Nanobody mutations against KhpA

The target is KhpA, an RNA-binding protein, or possibly one domain of it. The binder is a nanobody, numbered sequentially along its chain.

Target sequence: MNLIQRDLSTVGFVEGSGMKDLIEIIAKALVDHPEEVNIREVEGEKTTVLELRVAKDDLGKVIGKQGKTARAMRTILNANATKLKKRAVLEIIE

Starting binder: EVQLVESGGGVVQPGGSLRLSCVASRIDSGLSFMAWYRQTPGNQRDWLATILNEGLTVYADSVKGRFTVSRDNAKNTVYLQMNSLRPEDTALYYCRDLDDDYWGQGTLVTVSS

Co-folded model of the target and the binder:
Amino acid sequence: MNLIQRDLSTVGFVEGSGMKDLIEIIAKALVDHPEEVNIREVEGEKTTVLELRVAKDDLGKVIGKQGKTARAMRTILNANATKLKKRAVLEIIE
Amino acid sequence: EVQLVESGGGVVQPGGSLRLSCVASRIDSGLSFMAWYRQTPGNQRDWLATILNEGLTVYADSVKGRFTVSRDNAKNTVYLQMNSLRPEDTALYYCRDLDDDYWGQGTLVTVSS
Repeated sequence: MNLIQRDLSTVGFVEGSGMKDLIEIIAKALVDHPEEVNIREVEGEKTTVLELRVAKDDLGKVIGKQGKTARAMRTILNANATKLKKRAVLEIIE
Repeated sequence: EVQLVESGGGVVQPGGSLRLSCVASRIDSGLSFMAWYRQTPGNQRDWLATILNEGLTVYADSVKGRFTVSRDNAKNTVYLQMNSLRPEDTALYYCRDLDDDYWGQGTLVTVSS
């Protein structure tokens, strides 16, 4: 039965690097200083937190107008995290 | 306002290919994260792939290597090329504008011998 897989997202399964890699690729495509993109993954019991750091002048590029870009990234992230029985939180750090 | 119209669904044999199209109403350029989802009966819509306006693509593991998303900005169209189709790919396929959260009506793909 695939209910656990579909309800809680198991795509990307145990590789925390899967969610981290996903956000890293997207962020590097959006910014002017991809070499300054840094993602720290903090594993909790049922929540994974991804802390995204970018160059100061790139913050607007990952947040986007009215936060739309950040929201899109969070939507993609959560679609992957649900299959792992986890919540995923993206924090954009100044 | 964005309107999304999917097309290209149909019946195909296992191992076959289909190309889906999603035409967006033209408002502006360079704006949207566009995504493809699919839904089987009794299940939530599953994310399959996303394409950024810059052309970067990301895929769910379940379709990586078989499905390719692309876009033609001049036609305001996003495509989903589906190869090596399997019966479990049978679903209603949707495109979605992630920025403004609009969905298309869906196009049905049936993979059956």

The site is a helical face where the target's hydrophobic L22, I25, I26 and I76 lie alongside its positively charged K68 and R71. All structures and binding effects here are computed, and none is an experimental finding. Each design adds mutations to the parent sequence, meaning the best binder so far, and is compared with it.

Design 1. Q: How would you describe the impact of L52V+G55N+T57S+V58L on binding? A: Strongly positive, the model predicts, and this becomes the parent sequence. In CDR2, V58 packs against target L22, whereas the longer L58 also reaches target I26 and I76, plausibly covering more hydrophobic surface. V52, N55 and S57 only graze the target. The pose shifts, and binder N53 gains a hydrogen bond to the backbone of target A29. No single mutation can take the credit.

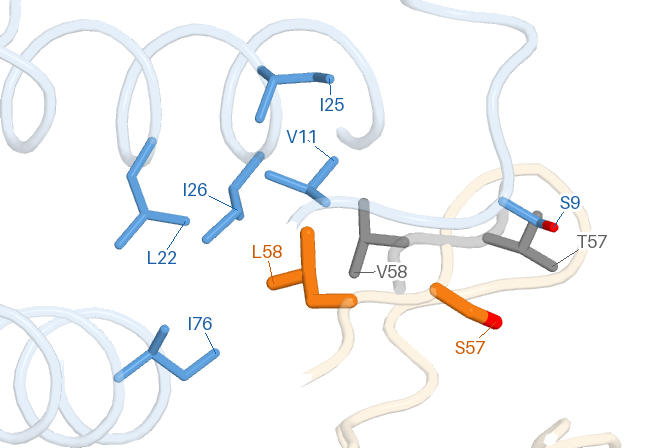
V58L and T57S near target S9, V11, L22, I26 and I76, with old side chains gray, new ones orange and target residues blue. The close-ups each come from a single predicted structure, whose polar contacts are dashed; the text follows the consensus of the predictions, so the two can differ.

Design 2. Q: Does N53R+L58Q+Y59K+R96K reduce how well the binder holds onto the target? A: Yes, the predicted hold is greatly reduced. In the parent, N53 bonds to target A29, L58 covers hydrophobic residues, and Y59 pairs its backbone with target V11, while R96 hardly participates. The variant has no reliable pose. Polar glutamine may suit the surface under position 58 poorly, but it is not tested alone.

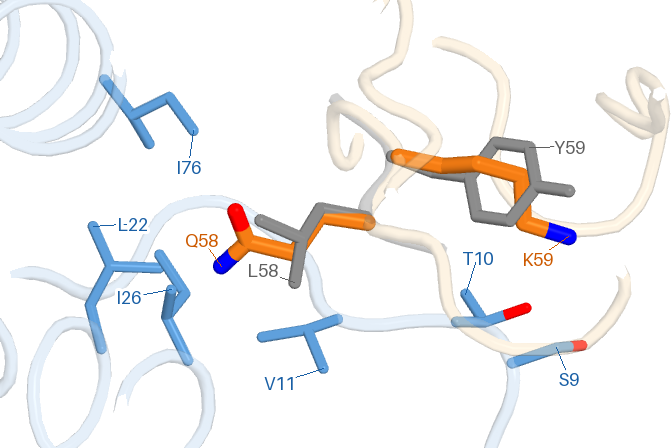
L58Q and Y59K laid onto the parent's pose, near target S9, V11, L22 and I26.

Design 3. Q: What would you expect F33Y+L56R+L98Y+D99L to do to binding strength? A: Probably weaken it greatly. F33 in CDR1 rests against target I26, L30, T69, A72, M73 and I76, flanked by binder L56 and L98, while D99 meets target K68 and R71. The model cannot place the variant with confidence. Adding hydroxyls and a charge to largely nonpolar contacts could be responsible.

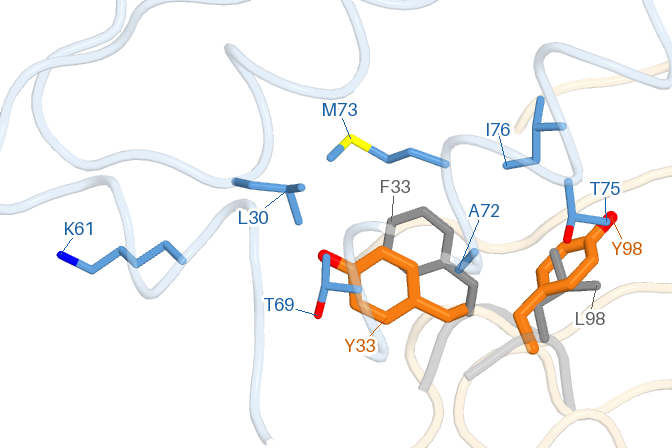
F33Y and L98Y laid onto the parent's pose, near target L30, A72, M73 and I76.

Design 4. Q: How does binding shift, if at all, with L98S? A: It is predicted to shift downward. L98 in CDR3 packs against target A72 and I76. Serine keeps A72 and gains packing and a backbone hydrogen bond with target T75, but loses I76. Binder L58 also loses target L22 and I76. New polar contacts apparently fail to repay the lost hydrophobic packing.

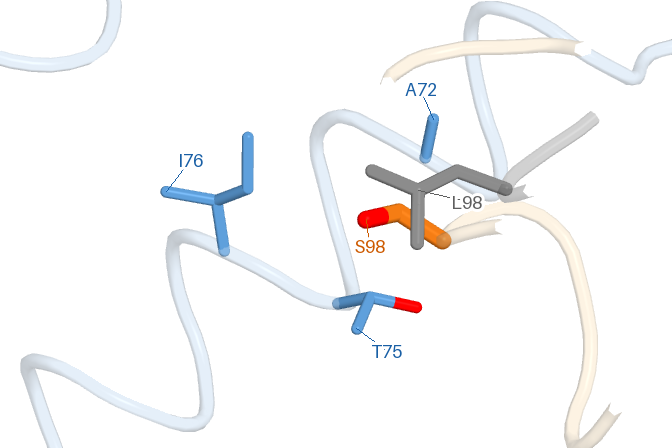
L98S beside target A72, T75 and I76.

Design 5. Q: What is the impact of L58Y on binding? A: Strongly negative, most likely. Leucine lies against target L22, I26 and I76, whereas tyrosine leaves the binder without a dependable pose. Its rigid ring and hydroxyl may be too bulky or too polar for this patch.

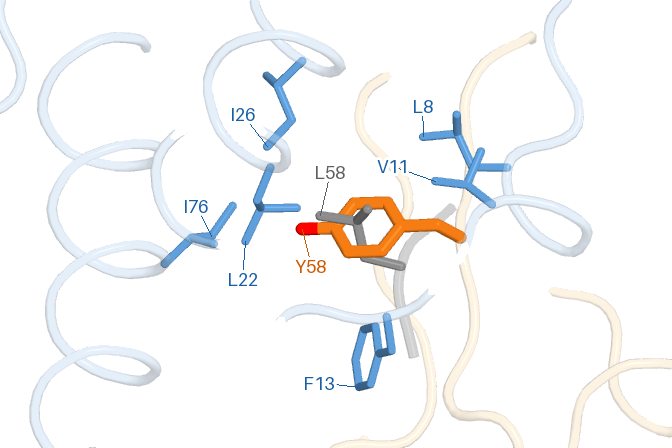
L58Y near target L22, I26 and I76.

Design 6. Q: Does F33L reduce the binder's hold on the target? A: Yes, sharply, in the prediction. Phenylalanine spans the target surface from I26 and L30 across to M73 and I76, and with leucine no convincing complex emerges. Both are hydrophobic, so the ring's size and flat shape probably matter.

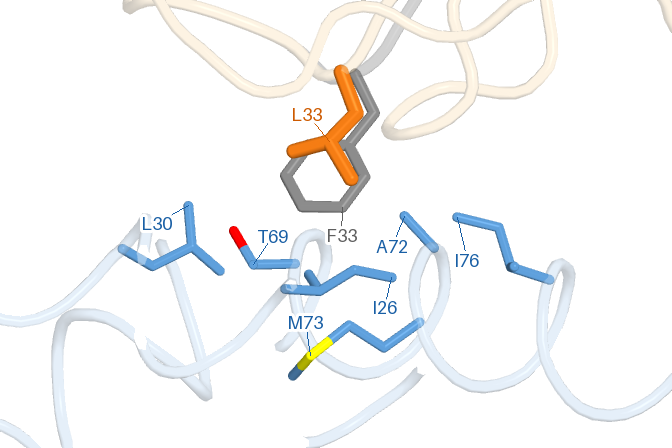
F33L among target I26, L30, A72, M73 and I76.

Design 7. Q: What would you expect from N53W+Y59S+L98F+D100Y? A: Probably much weaker binding. Large rings replace N53, which bonds to target A29, L98, which packs on target A72 and I76, and D100, which forms a salt bridge with target K68. Y59, resting on target S9, shrinks. The resulting pose is uncertain, so crowding and lost charge pairing remain only possible causes.

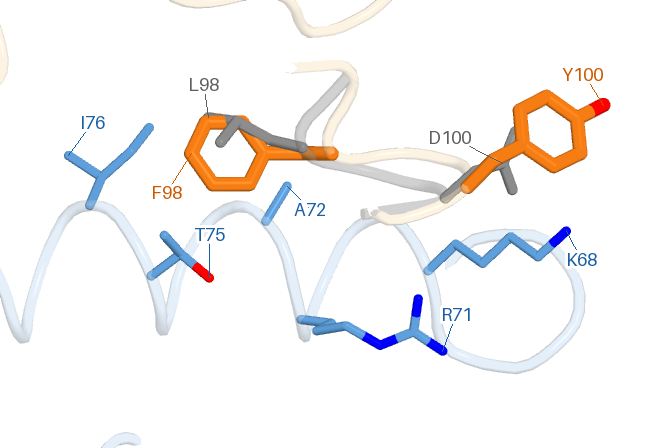
L98F and D100Y laid onto the parent's pose, near target K68, A72 and I76.

Design 8. Q: Which way does binding shift, if at all, with F33R+N55D+L56R+L98V? A: Far downward, by the model's estimate. Arginines replace F33 and L56, which both pack on target I26, while L98 is shortened and the lightly engaged N55 becomes acidic. No trustworthy pose results. Burying charge against nonpolar surface is usually costly and may contribute here.

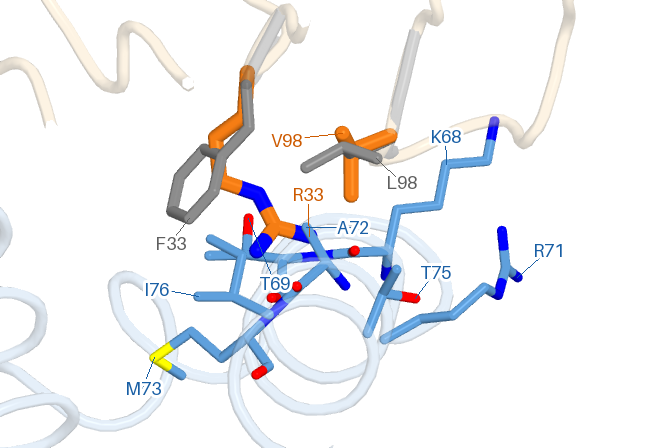
F33R and L98V laid onto the parent's pose, near target T69, A72, M73 and I76.

Design 9. Q: How would you describe the impact of T50P+S57N+Y59H+D100G? A: Very negative for binding, most likely. T50 and S57 make only glancing contacts in the parent, Y59 pairs with target V11, and D100 bridges to target K68. The variant cannot be placed reliably. Proline could distort the start of CDR2, and glycine removes the salt bridge's acid, but these effects cannot be separated.

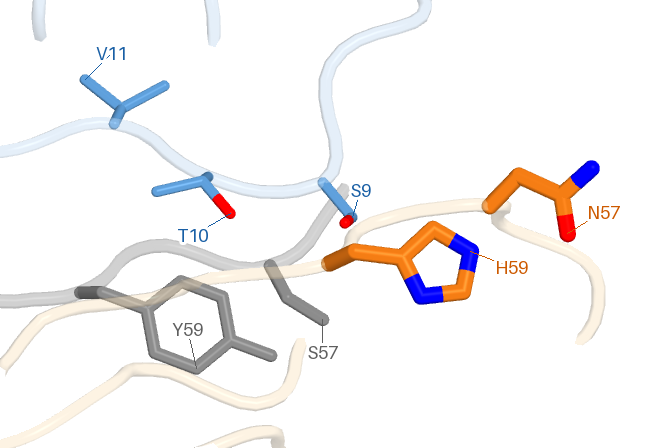
Y59H and S57N laid onto the parent's pose, near target S9, T10 and V11.

Design 10. Q: Does L56M loosen the binder's hold? A: Yes, the modelled hold is far weaker. L56 in CDR2 sits against target I25, I26 and A29, and methionine yields no settled pose. Since it is also nonpolar, the loss suggests that leucine's branched shape fits better than a longer, more flexible chain.

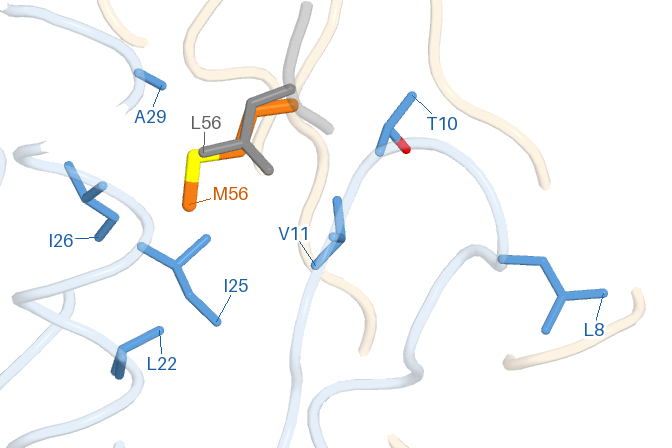
L56M near target I25, I26 and A29.

Design 11. Q: What would you expect T50H to do to binding, if anything? A: Probably weaken it severely. T50 only brushes target I76, yet with histidine the model finds no clear placement. The ring may need more room than is available, so a light contact need not mean free space.

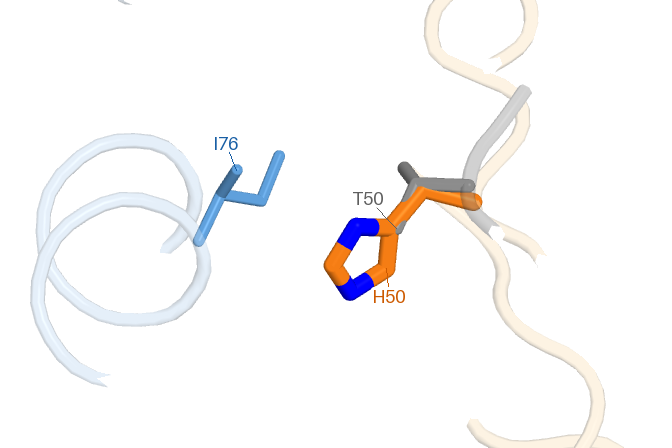
T50H beside target I76.

Design 12. Q: How does binding shift, if at all, with D100R? A: The prediction shifts far downward. D100 in CDR3 packs against target K68 and forms a salt bridge with it. Arginine instead puts a positive charge near that lysine, and the pose moves. Exchanging attraction for repulsion is the likely explanation.

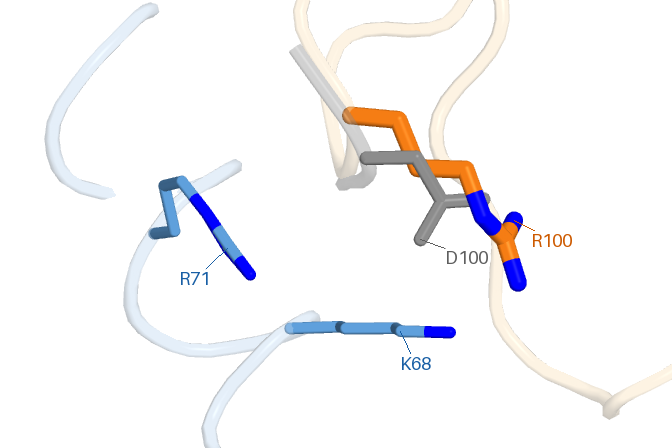
D100R near target K68 and R71.

Design 13. Q: What impact does F33I have on binding? A: A strongly negative one, most likely. Of the broad surface under F33, isoleucine retains only target A72. Binder V52 gains packing on target L30, but L58 loses target I76. As with leucine, a smaller aliphatic side chain seems unable to replace the ring.

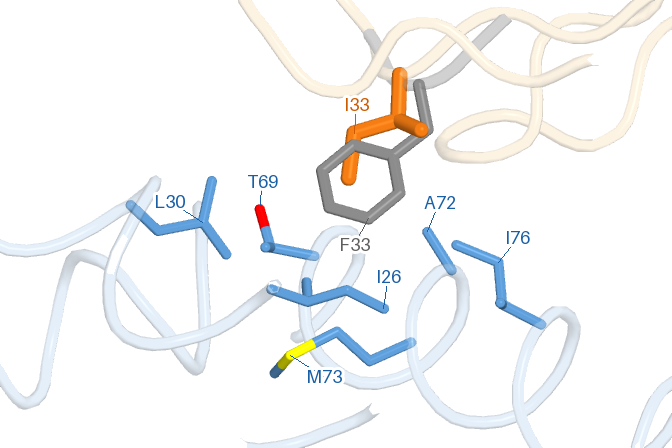
F33I among target I26, L30, A72, M73 and I76.

Design 14. Q: Does Y59V reduce how well the binder holds on? A: No, the predicted hold becomes firmer, and Y59V joins the parent sequence. Tyrosine in CDR2 packs on target S9 and pairs backbones with target V11, while valine only skims target T10, V11 and F13. Binder D61 gains packing on target F13, and D100 loses its packing on target K68. These contacts do not clearly explain the gain.

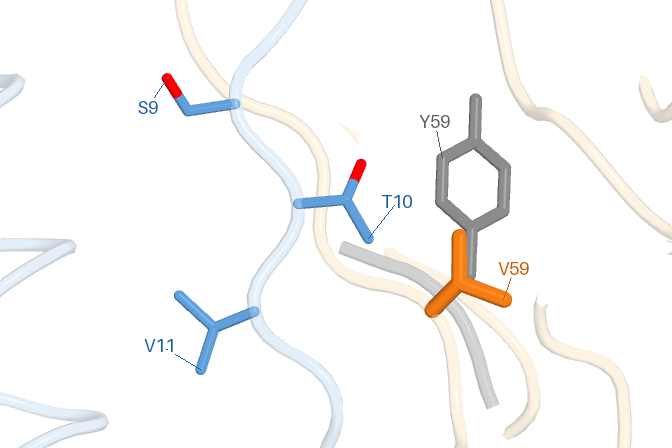
Y59V near target S9, T10 and V11.

Design 15. Q: What would you expect G30S+N53S+N55G+S57T to do to binding strength? A: Probably lower it greatly. Position 30 makes no lasting contact either way, and position 55 stays marginal. However, S53 loses the hydrogen bond N53 makes to target A29, and T57 loses the backbone bond S57 now makes to target T10. These CDR2 bonds may help hold the loop in place.

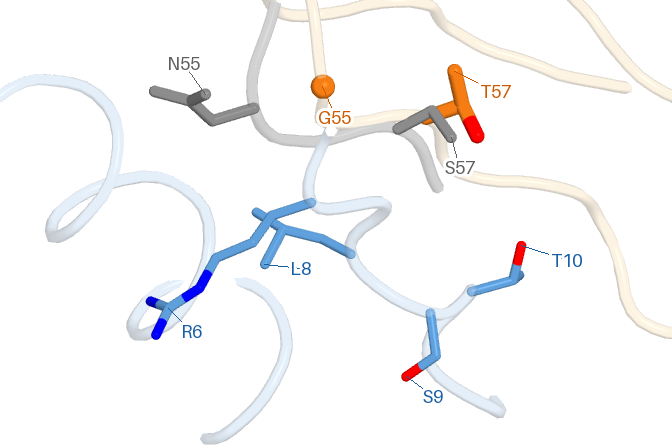
S57T and N55G near target R6, L8, S9 and T10.

Design 16. Q: How does binding shift, if at all, with V52L+N53S+N55G+S57T? A: Far downward, the model suggests. Position 52 touches lightly with either side chain, and the bonds to target A29 and T10 disappear again. Binder F33 also loses target L30, and L98 loses target A72. The repeat points toward the shared N53S+N55G+S57T, without singling out one mutation.

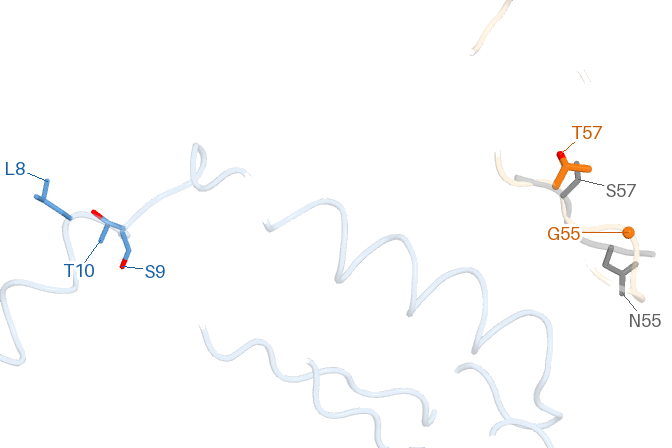
S57T and N55G near target L8, S9 and T10.

Design 17. Q: How would you describe the impact of E54K on binding? A: Negligible, most likely, so the parent sequence stays. E54 in CDR2 has no persistent target contact, and lysine just grazes target N2, while binder D99 loses its packing on target K68. Position 54 probably tolerates charge reversal because it is so little engaged.

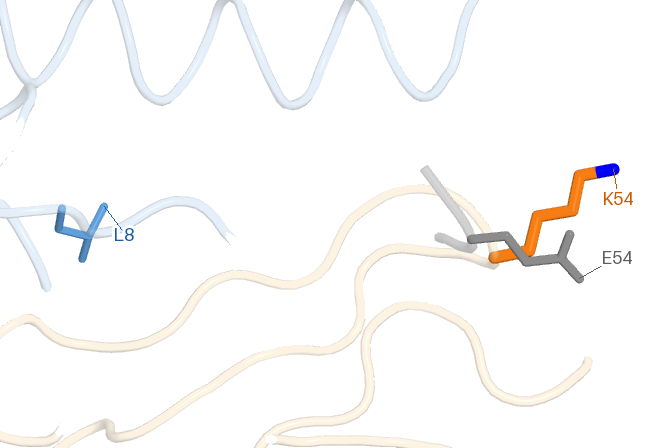
E54K with target L8.

Design 18. Q: Does D99V reduce the binder's hold? A: No, the computed hold becomes firmer, and D99V joins the parent sequence. Like aspartate, valine in CDR3 packs on target K68 and keeps a backbone hydrogen bond with target R71, so the acid appears dispensable. The pose shifts: binder W47 gains target L8, L56 gains target R6, and N55 pairs backbones with target I4, while D61 leaves target F13. The benefit may come from this rearrangement.

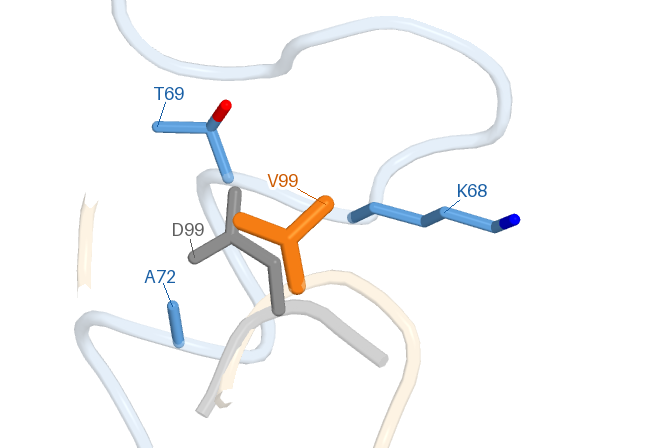
D99V near target K68, T69 and A72.

Design 19. Q: What would you expect T50S+L56V+L98M+D101N to do to binding? A: Probably weaken it greatly. T50 now packs on target I76, which serine scarcely reaches. Valine at 56 keeps target A29 but loses R6, I25 and I26. Methionine at 98 trades target A72 for T75, and N101 loses a faint contact with target R71. Binder W47 gains target I76, but thinner hydrophobic packing overall plausibly outweighs that.

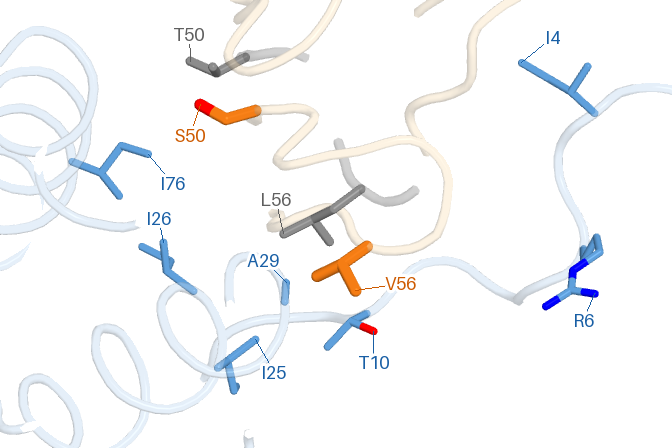
L56V and T50S near target R6, I25, I26, A29 and I76.

The best design overall is design 18, carrying L52V+G55N+T57S+V58L+Y59V+D99V. It has a confidently modelled interface and is predicted to bind far better than the starting binder.

Final binder: EVQLVESGGGVVQPGGSLRLSCVASRIDSGLSFMAWYRQTPGNQRDWLATIVNENLSLVADSVKGRFTVSRDNAKNTVYLQMNSLRPEDTALYYCRDLVDDYWGQGTLVTVSS

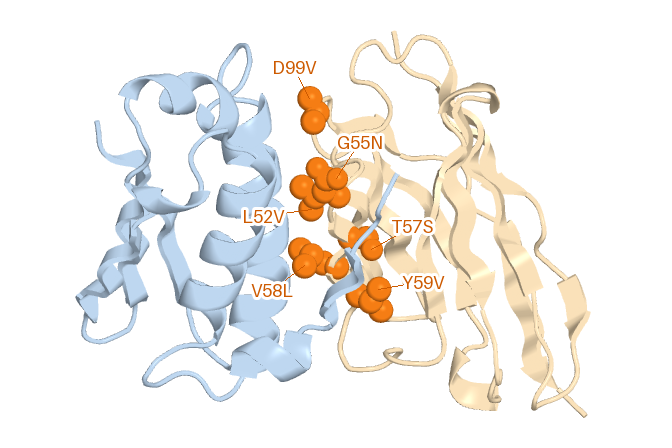
The final complex, with the target pale blue, the binder pale orange and side chains that differ from the start as orange spheres.

The predictions favor close hydrophobic coverage of the target's helices. That means phenylalanine at binder position 33 and leucines at 56, 58 and 98, together covering target L22, I25, I26, L30, A72, M73 and I76, with a compact threonine at 50. At the charged edge, they favor aspartate at 100 opposite target K68 and valine at 99.

They also favor keeping N53 for its bond to target A29, and N55, S57 and V59, whose backbones pair with target I4, R6 and L8 in the final model. Framework residues extend the interface, with W47 on target L8 and A79, and D61 and K64 bonding to target S9, although D61 sits near the like-charged target D7.

The models argue against smaller aliphatic residues at 33, rings at 50 or 58, methionine at 56, serine at 98, positive charge at 100, and changing 53, 55 and 57 together. Position 54 appears to accept either charge.